The target is the molybdopterin synthase catalytic subunit from a Spirochaetaceae bacterium, possibly just one domain of it.

Target sequence: MSVAGGNTPLPAARLDPEAVFVEGPIAPHALTACYRRFAANSAVGAELVFLGQVRADRIDAGTVAGIEYTAHRSMALQAFNTVIERVAGQTELIDVEVRHSLGYVPVGGASLLIAVATGHRDQAYRASRAILEAIKQEVPIYGREITTGQQSSWKINR

Starting minibinder sequence: MIDLSKFKFDFEKEMPGLIETEEEREDFRKWLIVQILFILEEFKERGSEIAALADIFTEESLEKMTLNELFVVFLELRKHSRDHY

This is the structural model for those sequences.
Amino acid sequence: MSVAGGNTPLPAARLDPEAVFVEGPIAPHALTACYRRFAANSAVGAELVFLGQVRADRIDAGTVAGIEYTAHRSMALQAFNTVIERVAGQTELIDVEVRHSLGYVPVGGASLLIAVATGHRDQAYRASRAILEAIKQEVPIYGREITTGQQSSWKINR
Amino acid sequence: MIDLSKFKFDFEKEMPGLIETEEEREDFRKWLIVQILFILEEFKERGSEIAALADIFTEESLEKMTLNELFVVFLELRKHSRDHY
């Protein structure tokens, strides 16, 4: 008892390692699950969700139909955890969810979900941006753009 | 031109204890080499001027690099890919 009211550390926000990677596009249910989980925590005063969605860009090889994502799963997961631990220490992050697609994500599909929960809005904006930038710089994931012509060939060869 | 000496990424400093076994180290090395060669081939297919780096980053030269160097090369090449998010 004696230390519970004074300097007991709050549990650090952390990722569920089995939930981070998703085959194909991230399902909309992931968003509602985050909303319900954050709403159940009365200390949360702000939450932000970032979704990375695949665009139908025109590129030299044609129009993008989707992106094929690959990762070194164990190293990428450890890199995600390192990013979250660092940002949690800097922003008083209360809760967090990160999901990233592997495999094929068609145009319109979401490939990255970052959801953060904090006491106040400034921490949420800072945490969300810091996590996104660190993922882009530190996590061993690569996305290969597949065009409409390549999509036809890709499906035949698979 | 990529200059590896200017990059400050260091596994032990940025991700301490991340690689604990020789098996983990070798598995990640192999993955990185495959990805670097794959990305360079994509640059060639697109006619990217960065594709000239394939003359520097060959399978033979990559096999001689340290894990930190391989990761820096991978990250640098990925910067030249289009931004997906």

All structures and outcomes here are computed rather than measured, so real binding may differ.

If Arg46Gln were the only difference from the starting binder, would binding stay the same? Yes, it is predicted to be about the same. In the binder's first helix, arginine and glutamine alike only graze the target's Asp60, so the charge seems to matter little here. The starting design remains the incumbent, the best so far.

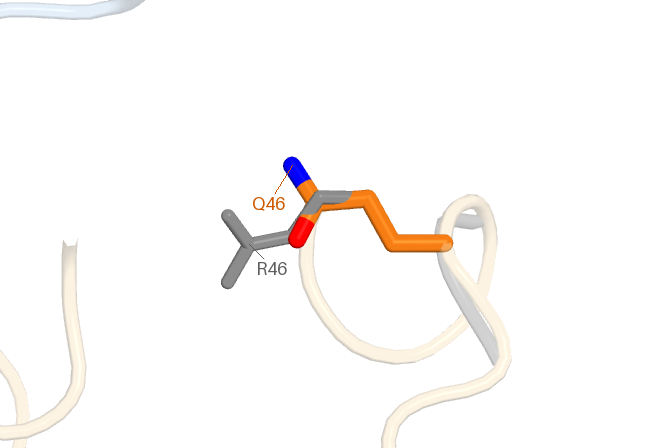
Arg46Gln, with no target residue near enough to draw; close-ups show old side chains in gray, new ones in orange and target residues in blue. Dashes in these pictures mark polar contacts in a single prediction; the discussion ignores those that don't recur across predictions.

Does the Met15Thr+Phe74Leu+His84Gln mutant outperform the incumbent? No, it is predicted to underperform. In a binder loop, Met15 rests against the target's Ala79, Thr82 and Glu138, contacts the shorter threonine gives up. In the fourth helix, Leu74 keeps the target's Pro140 but loses Tyr142. In the tail, Gln84 gains a hydrogen bond to the target's Gly143 backbone but leaves Glu145. Lost packing is a plausible cause, though no single mutation can be blamed.

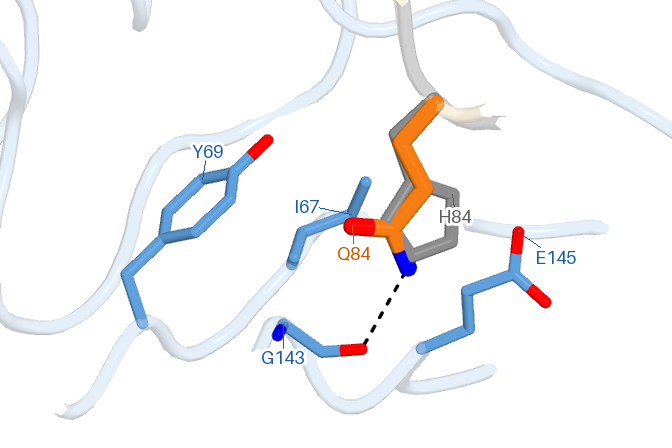
His84Gln beside the target's Ile67, Tyr69, Gly143 and Glu145.

How does Ile39Tyr+Phe74Ala alter the interaction with the target? The predicted interaction is greatly diminished, and the binder cannot be placed reliably. In the incumbent, the binder's Ile39 and Phe74 both lie against the target's Tyr142, and Phe74 also covers Pro140. Enlarging one side chain while removing the other's ring may spoil this hydrophobic fit.

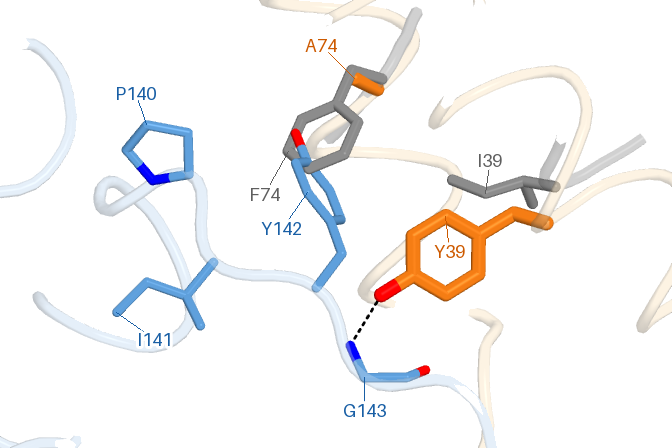
Ile39Tyr+Phe74Ala with the target's Pro140, Ile141, Tyr142 and Gly143.

Would the Glu63Gln mutant be preferred for engaging the target? No, neither design is expected to bind better. Position 63, in the binder's third helix, has no lasting contact with the target as either residue, which probably explains the indifference.

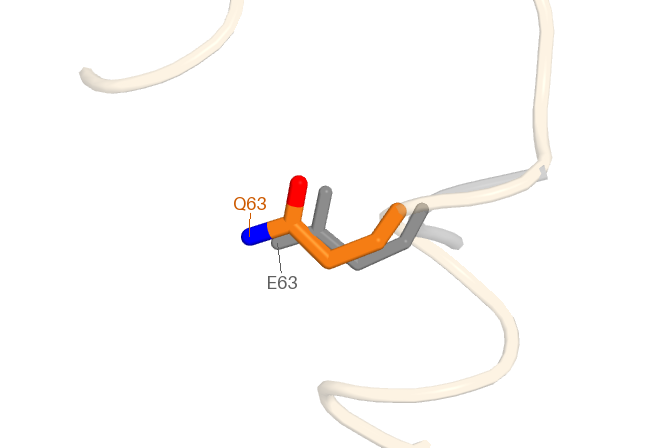
Glu63Gln, with no target residue close enough to show.

Is the Phe38Met mutant predicted to bind more strongly? Yes, it is, and it becomes the incumbent. Neither side chain at this position in the binder's first helix touches the target consistently, so the contacts do not explain the gain. Flexible methionine may simply fit its surroundings better than a rigid ring.

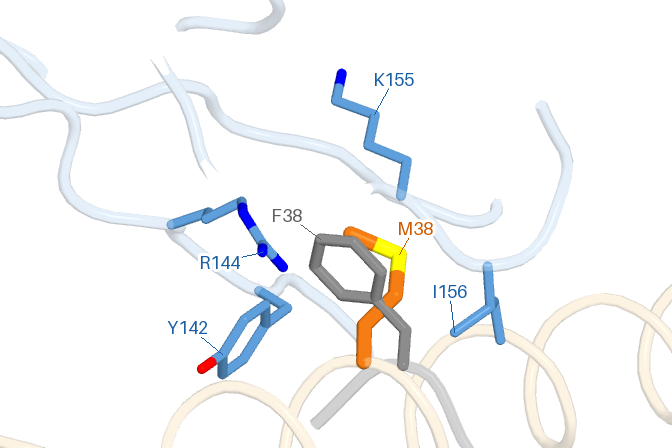
Phe38Met near the target's Tyr142, Arg144, Lys155 and Ile156.

If Gln35Met+Arg46Gly+Phe74Glu were the only change to this incumbent, would binding hold steady? No, it is predicted to fall sharply. In the binder's first helix, Met35 trades a hydrogen bond to the target's Thr70 for contact with Tyr142. Gly46 drops the salt bridge that Arg46 now makes with the target's Glu145, and glycine tends to destabilize helices. Glu74 abandons the target's Pro140 and Tyr142, a nonpolar surface ill suited to a charge. Any of these could contribute.

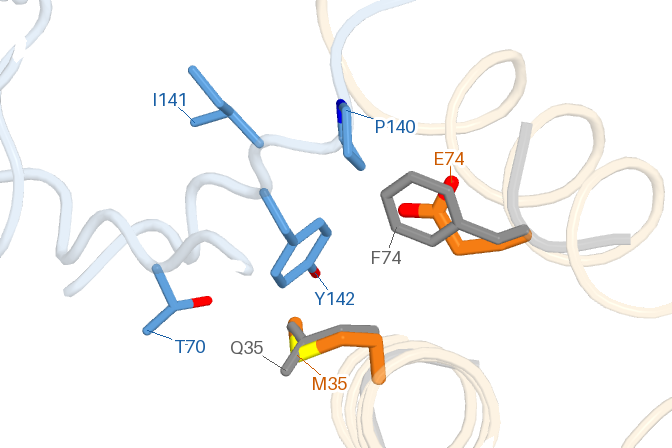
Gln35Met and Phe74Glu with the target's Thr70, Pro140, Ile141 and Tyr142.

Does the Arg78Ile mutant bind better than the incumbent? No, it is predicted to do far worse, with no dependable binding arrangement. From the binder's fourth helix, Arg78 hydrogen-bonds to the backbone of the target's Lys136, Val139 and Ile141 and leans on Tyr142. Arginine's long side chain can donate hydrogen bonds to several backbone carbonyls at once, whereas isoleucine's donates none.

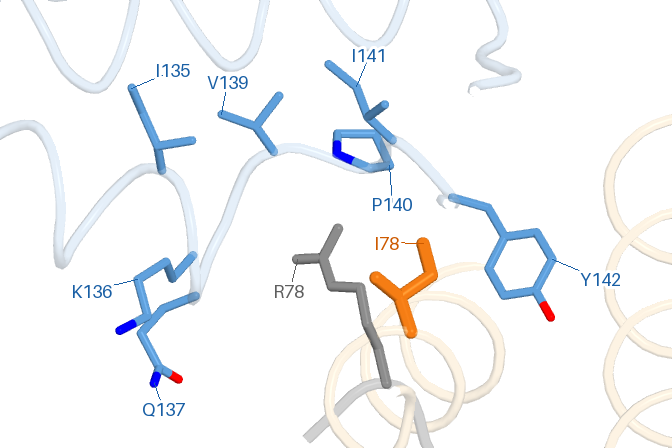
Arg78Ile beside the target's Ile135, Lys136, Gln137 and Val139 through Tyr142.

What does Arg78Leu do to the interaction? It too greatly weakens the predicted interaction and leaves the binder's placement uncertain. Leucine suits a helix better than isoleucine does, yet it cannot supply those hydrogen bonds either. Together, these single mutations suggest that the site needs arginine's reach and polar tip.

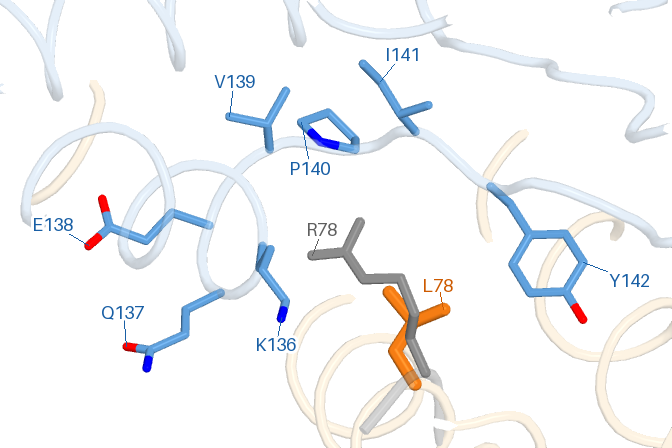
Arg78Leu laid onto the earlier design's pose, with the target's Lys136 through Tyr142.

Would the Asp27Tyr mutant be favored over the incumbent? No, the incumbent is expected to bind far better. Asp27, in the binder's first helix, hydrogen-bonds to the target's His72, while tyrosine merely rests against it. Elsewhere, the binder's Met38 gains contact with the target's Tyr142 as Arg78 loses it. The small hydrogen-bonding partner seems worth more here than added bulk.

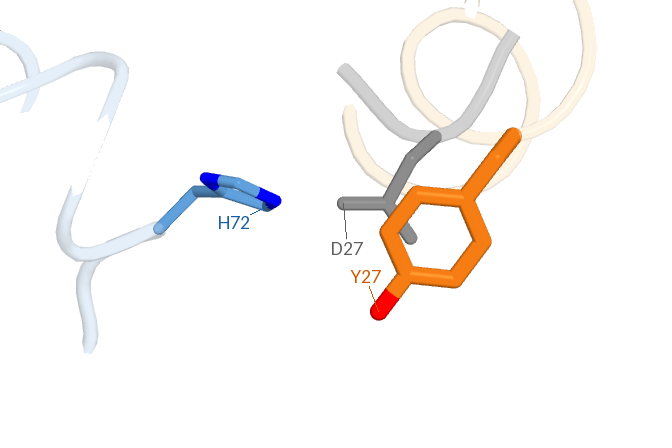
Asp27Tyr next to the target's His72.

Is the His84Met+Tyr85Glu mutant predicted to bind more tightly? No, it appears to bind more weakly. In the binder's tail, His84 contacts the target's Ile67, Gly143 and Glu145. The binder's Tyr85 nestles among the target's Phe50, His100, Leu112, Leu132 and Lys136, hydrogen-bonding to His100. In the mutant, Met84 moves to Lys136 and Glu85 forms a salt bridge with the target's Arg55. That ion pair apparently cannot make up for both vacated sites.

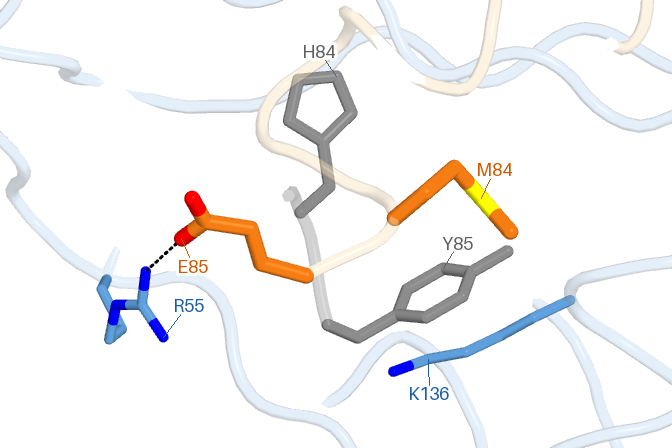
His84Met+Tyr85Glu with the target's Arg55 and Lys136, the old binder laid onto the new pose.

With Leu18Lys+Glu42Gln as the only difference, would binding remain the same? No, it is predicted to increase, and this mutant becomes the incumbent. In the binder's first helix, Gln42 keeps the hydrogen bond to the target's Tyr142, adds contact with Arg144 and removes a negative charge near Glu145. In the loop, Lys18 retains a backbone hydrogen bond to the target's Gln78 but sheds leucine's packing, while the binder's Pro16 settles onto the target's Met75 and Ala79. Relief of charge repulsion may help, but neither mutation is tested alone.

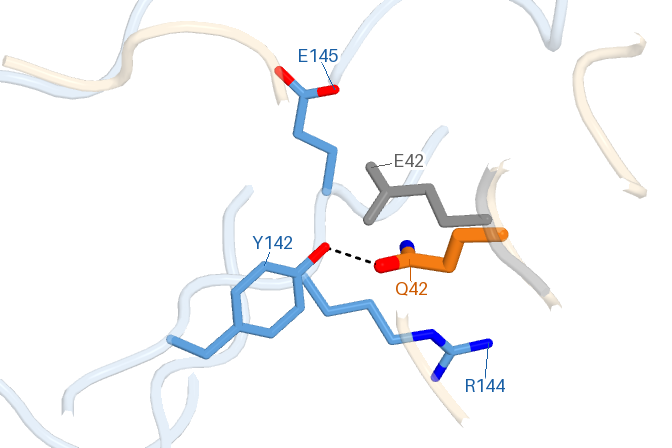
Glu42Gln with the target's Tyr142, Arg144 and Glu145.

Does the Pro16Val+Gln42Asp+Phe71Leu mutant outdo the new incumbent? No, it is predicted to bind less well. Val16 loses the binder loop's contacts at this position with the target's Met75, Ala79 and Thr82. Asp42 gains a salt bridge to the target's Arg144, though it restores negative charge in the vicinity of Glu145. Position 71, in the binder's fourth helix, only brushes the target either way. An extra salt bridge evidently does not guarantee a better design.

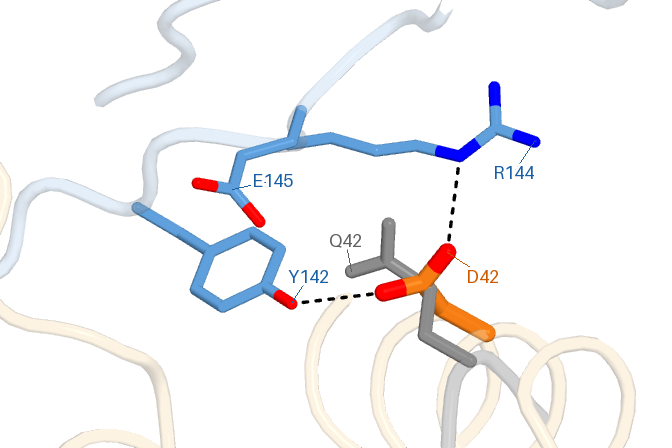
Gln42Asp with the target's Tyr142, Arg144 and Glu145.

How does Pro16Lys+Met38Leu+Ser81Asp affect the interaction? The modelled interaction is diminished. Lys16, like valine, forfeits proline's contacts. The binder's Met38 lies against the target's Tyr142 and Arg144 in this incumbent, and Leu38 holds neither. In the tail, Asp81 hydrogen-bonds to Tyr142 but sits near the target's like-charged Glu145. Both mutants lacking Pro16 fare worse, hinting that its rigid ring helps, although each carries other mutations.

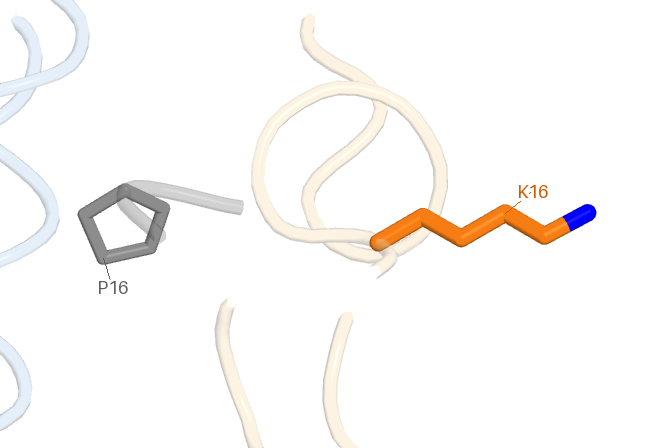
Pro16Lys, with the old binder laid onto the new pose and no target residue near enough to draw.

Would the Met15Phe+Glu45Leu+Arg46Gln mutant be the better choice for engaging the target? Yes, it is expected to bind better, and it takes over as incumbent. The binder's Met15 has by now lost steady contact, whereas Phe15 spreads across the target's Met75, Gln78, Ala79 and Pro140. Position 45 stays clear of the target, Gln46 gives up the salt bridge to the target's Glu145, and the binder's Gln42 loses its hydrogen bond to Tyr142. The new aromatic packing is the likeliest benefit, though it is not isolated.

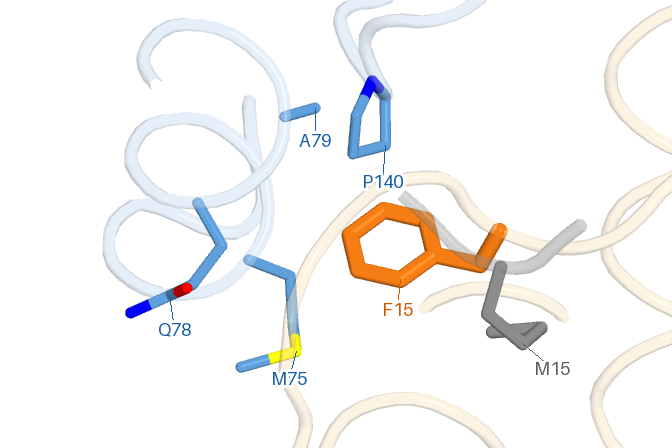
Met15Phe with the target's Met75, Gln78, Ala79 and Pro140.

Is the Gln35Asn+Lys44Glu+Ser81Asp mutant predicted to bind more strongly? No, it appears comparable, so the incumbent stays. The binder's Asn35 preserves the hydrogen bond to the target's Thr70, position 44 makes no lasting contact, and Asp81 again hydrogen-bonds to the target's Tyr142. A shorter amide seems able to do the job at position 35.

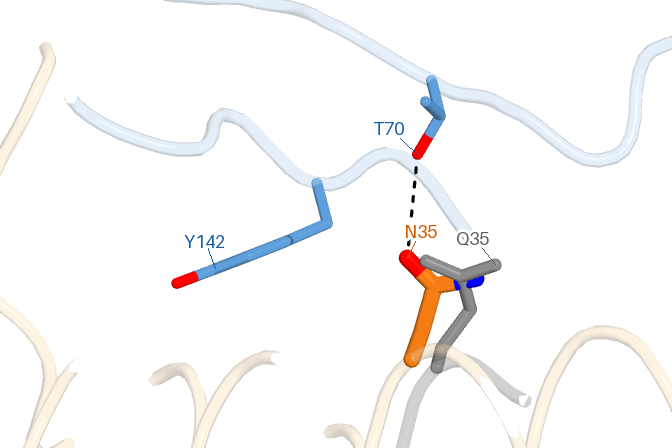
Gln35Asn near the target's Thr70 and Tyr142.

If the incumbent carried Lys18Asn+Phe74Leu, would binding be unchanged? No, it is predicted to decrease. The binder's Asn18 keeps the backbone hydrogen bond to the target's Gln78. Leu74 again touches the target's Pro140 without reaching Tyr142, and the binder's Met38 slips off Tyr142 and Arg144. Every mutant replacing Phe74 fares worse, which points to its ring, although it is never changed alone.

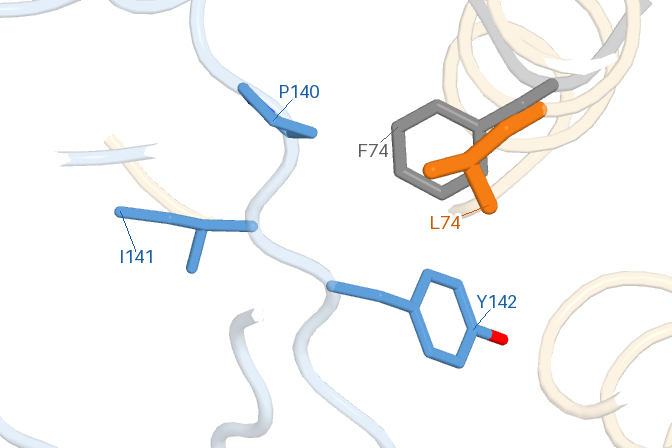
Phe74Leu with the target's Pro140, Ile141 and Tyr142.

The best design overall carries Met15Phe+Leu18Lys+Phe38Met+Glu42Gln+Glu45Leu+Arg46Gln. It is predicted to bind far better than the starting design, with a confidently modelled interface.

Final sequence: MIDLSKFKFDFEKEFPGKIETEEEREDFRKWLIVQILMILEQFKLQGSEIAALADIFTEESLEKMTLNELFVVFLELRKHSRDHY

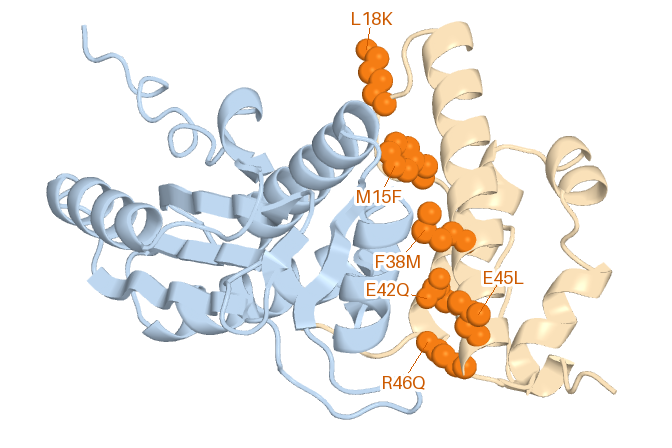
The final complex, with the target in pale blue, the binder in pale orange and side chains that differ from the start as orange spheres.

What, then, does this target want from a binder? The predictions most clearly favor arginine at binder position 78, bonding to the target's backbone at Lys136, Val139 and Ile141, and aspartate at 27, facing the target's His72. They also favor hydrophobic cover for the target's Pro140 and Tyr142, shared among the binder's Phe74, Ile39 and Met38 and the untested Phe28 and Trp31.

On evidence from combined mutations, they favor the binder's Phe15 and Pro16 against the target helix spanning Met75 to Thr82, an amide at 35 for the target's Thr70, and neutral glutamine at 42 beside the target's Arg144. The binder's tail does best with His84 against the target's Ile67 and Gly143, and Tyr85 among its Phe50, His100 and Leu112.

The predictions disfavor aliphatic replacements for the binder's Arg78, tyrosine at 27, smaller or charged residues at 74, and trading the tail's packing for a salt bridge.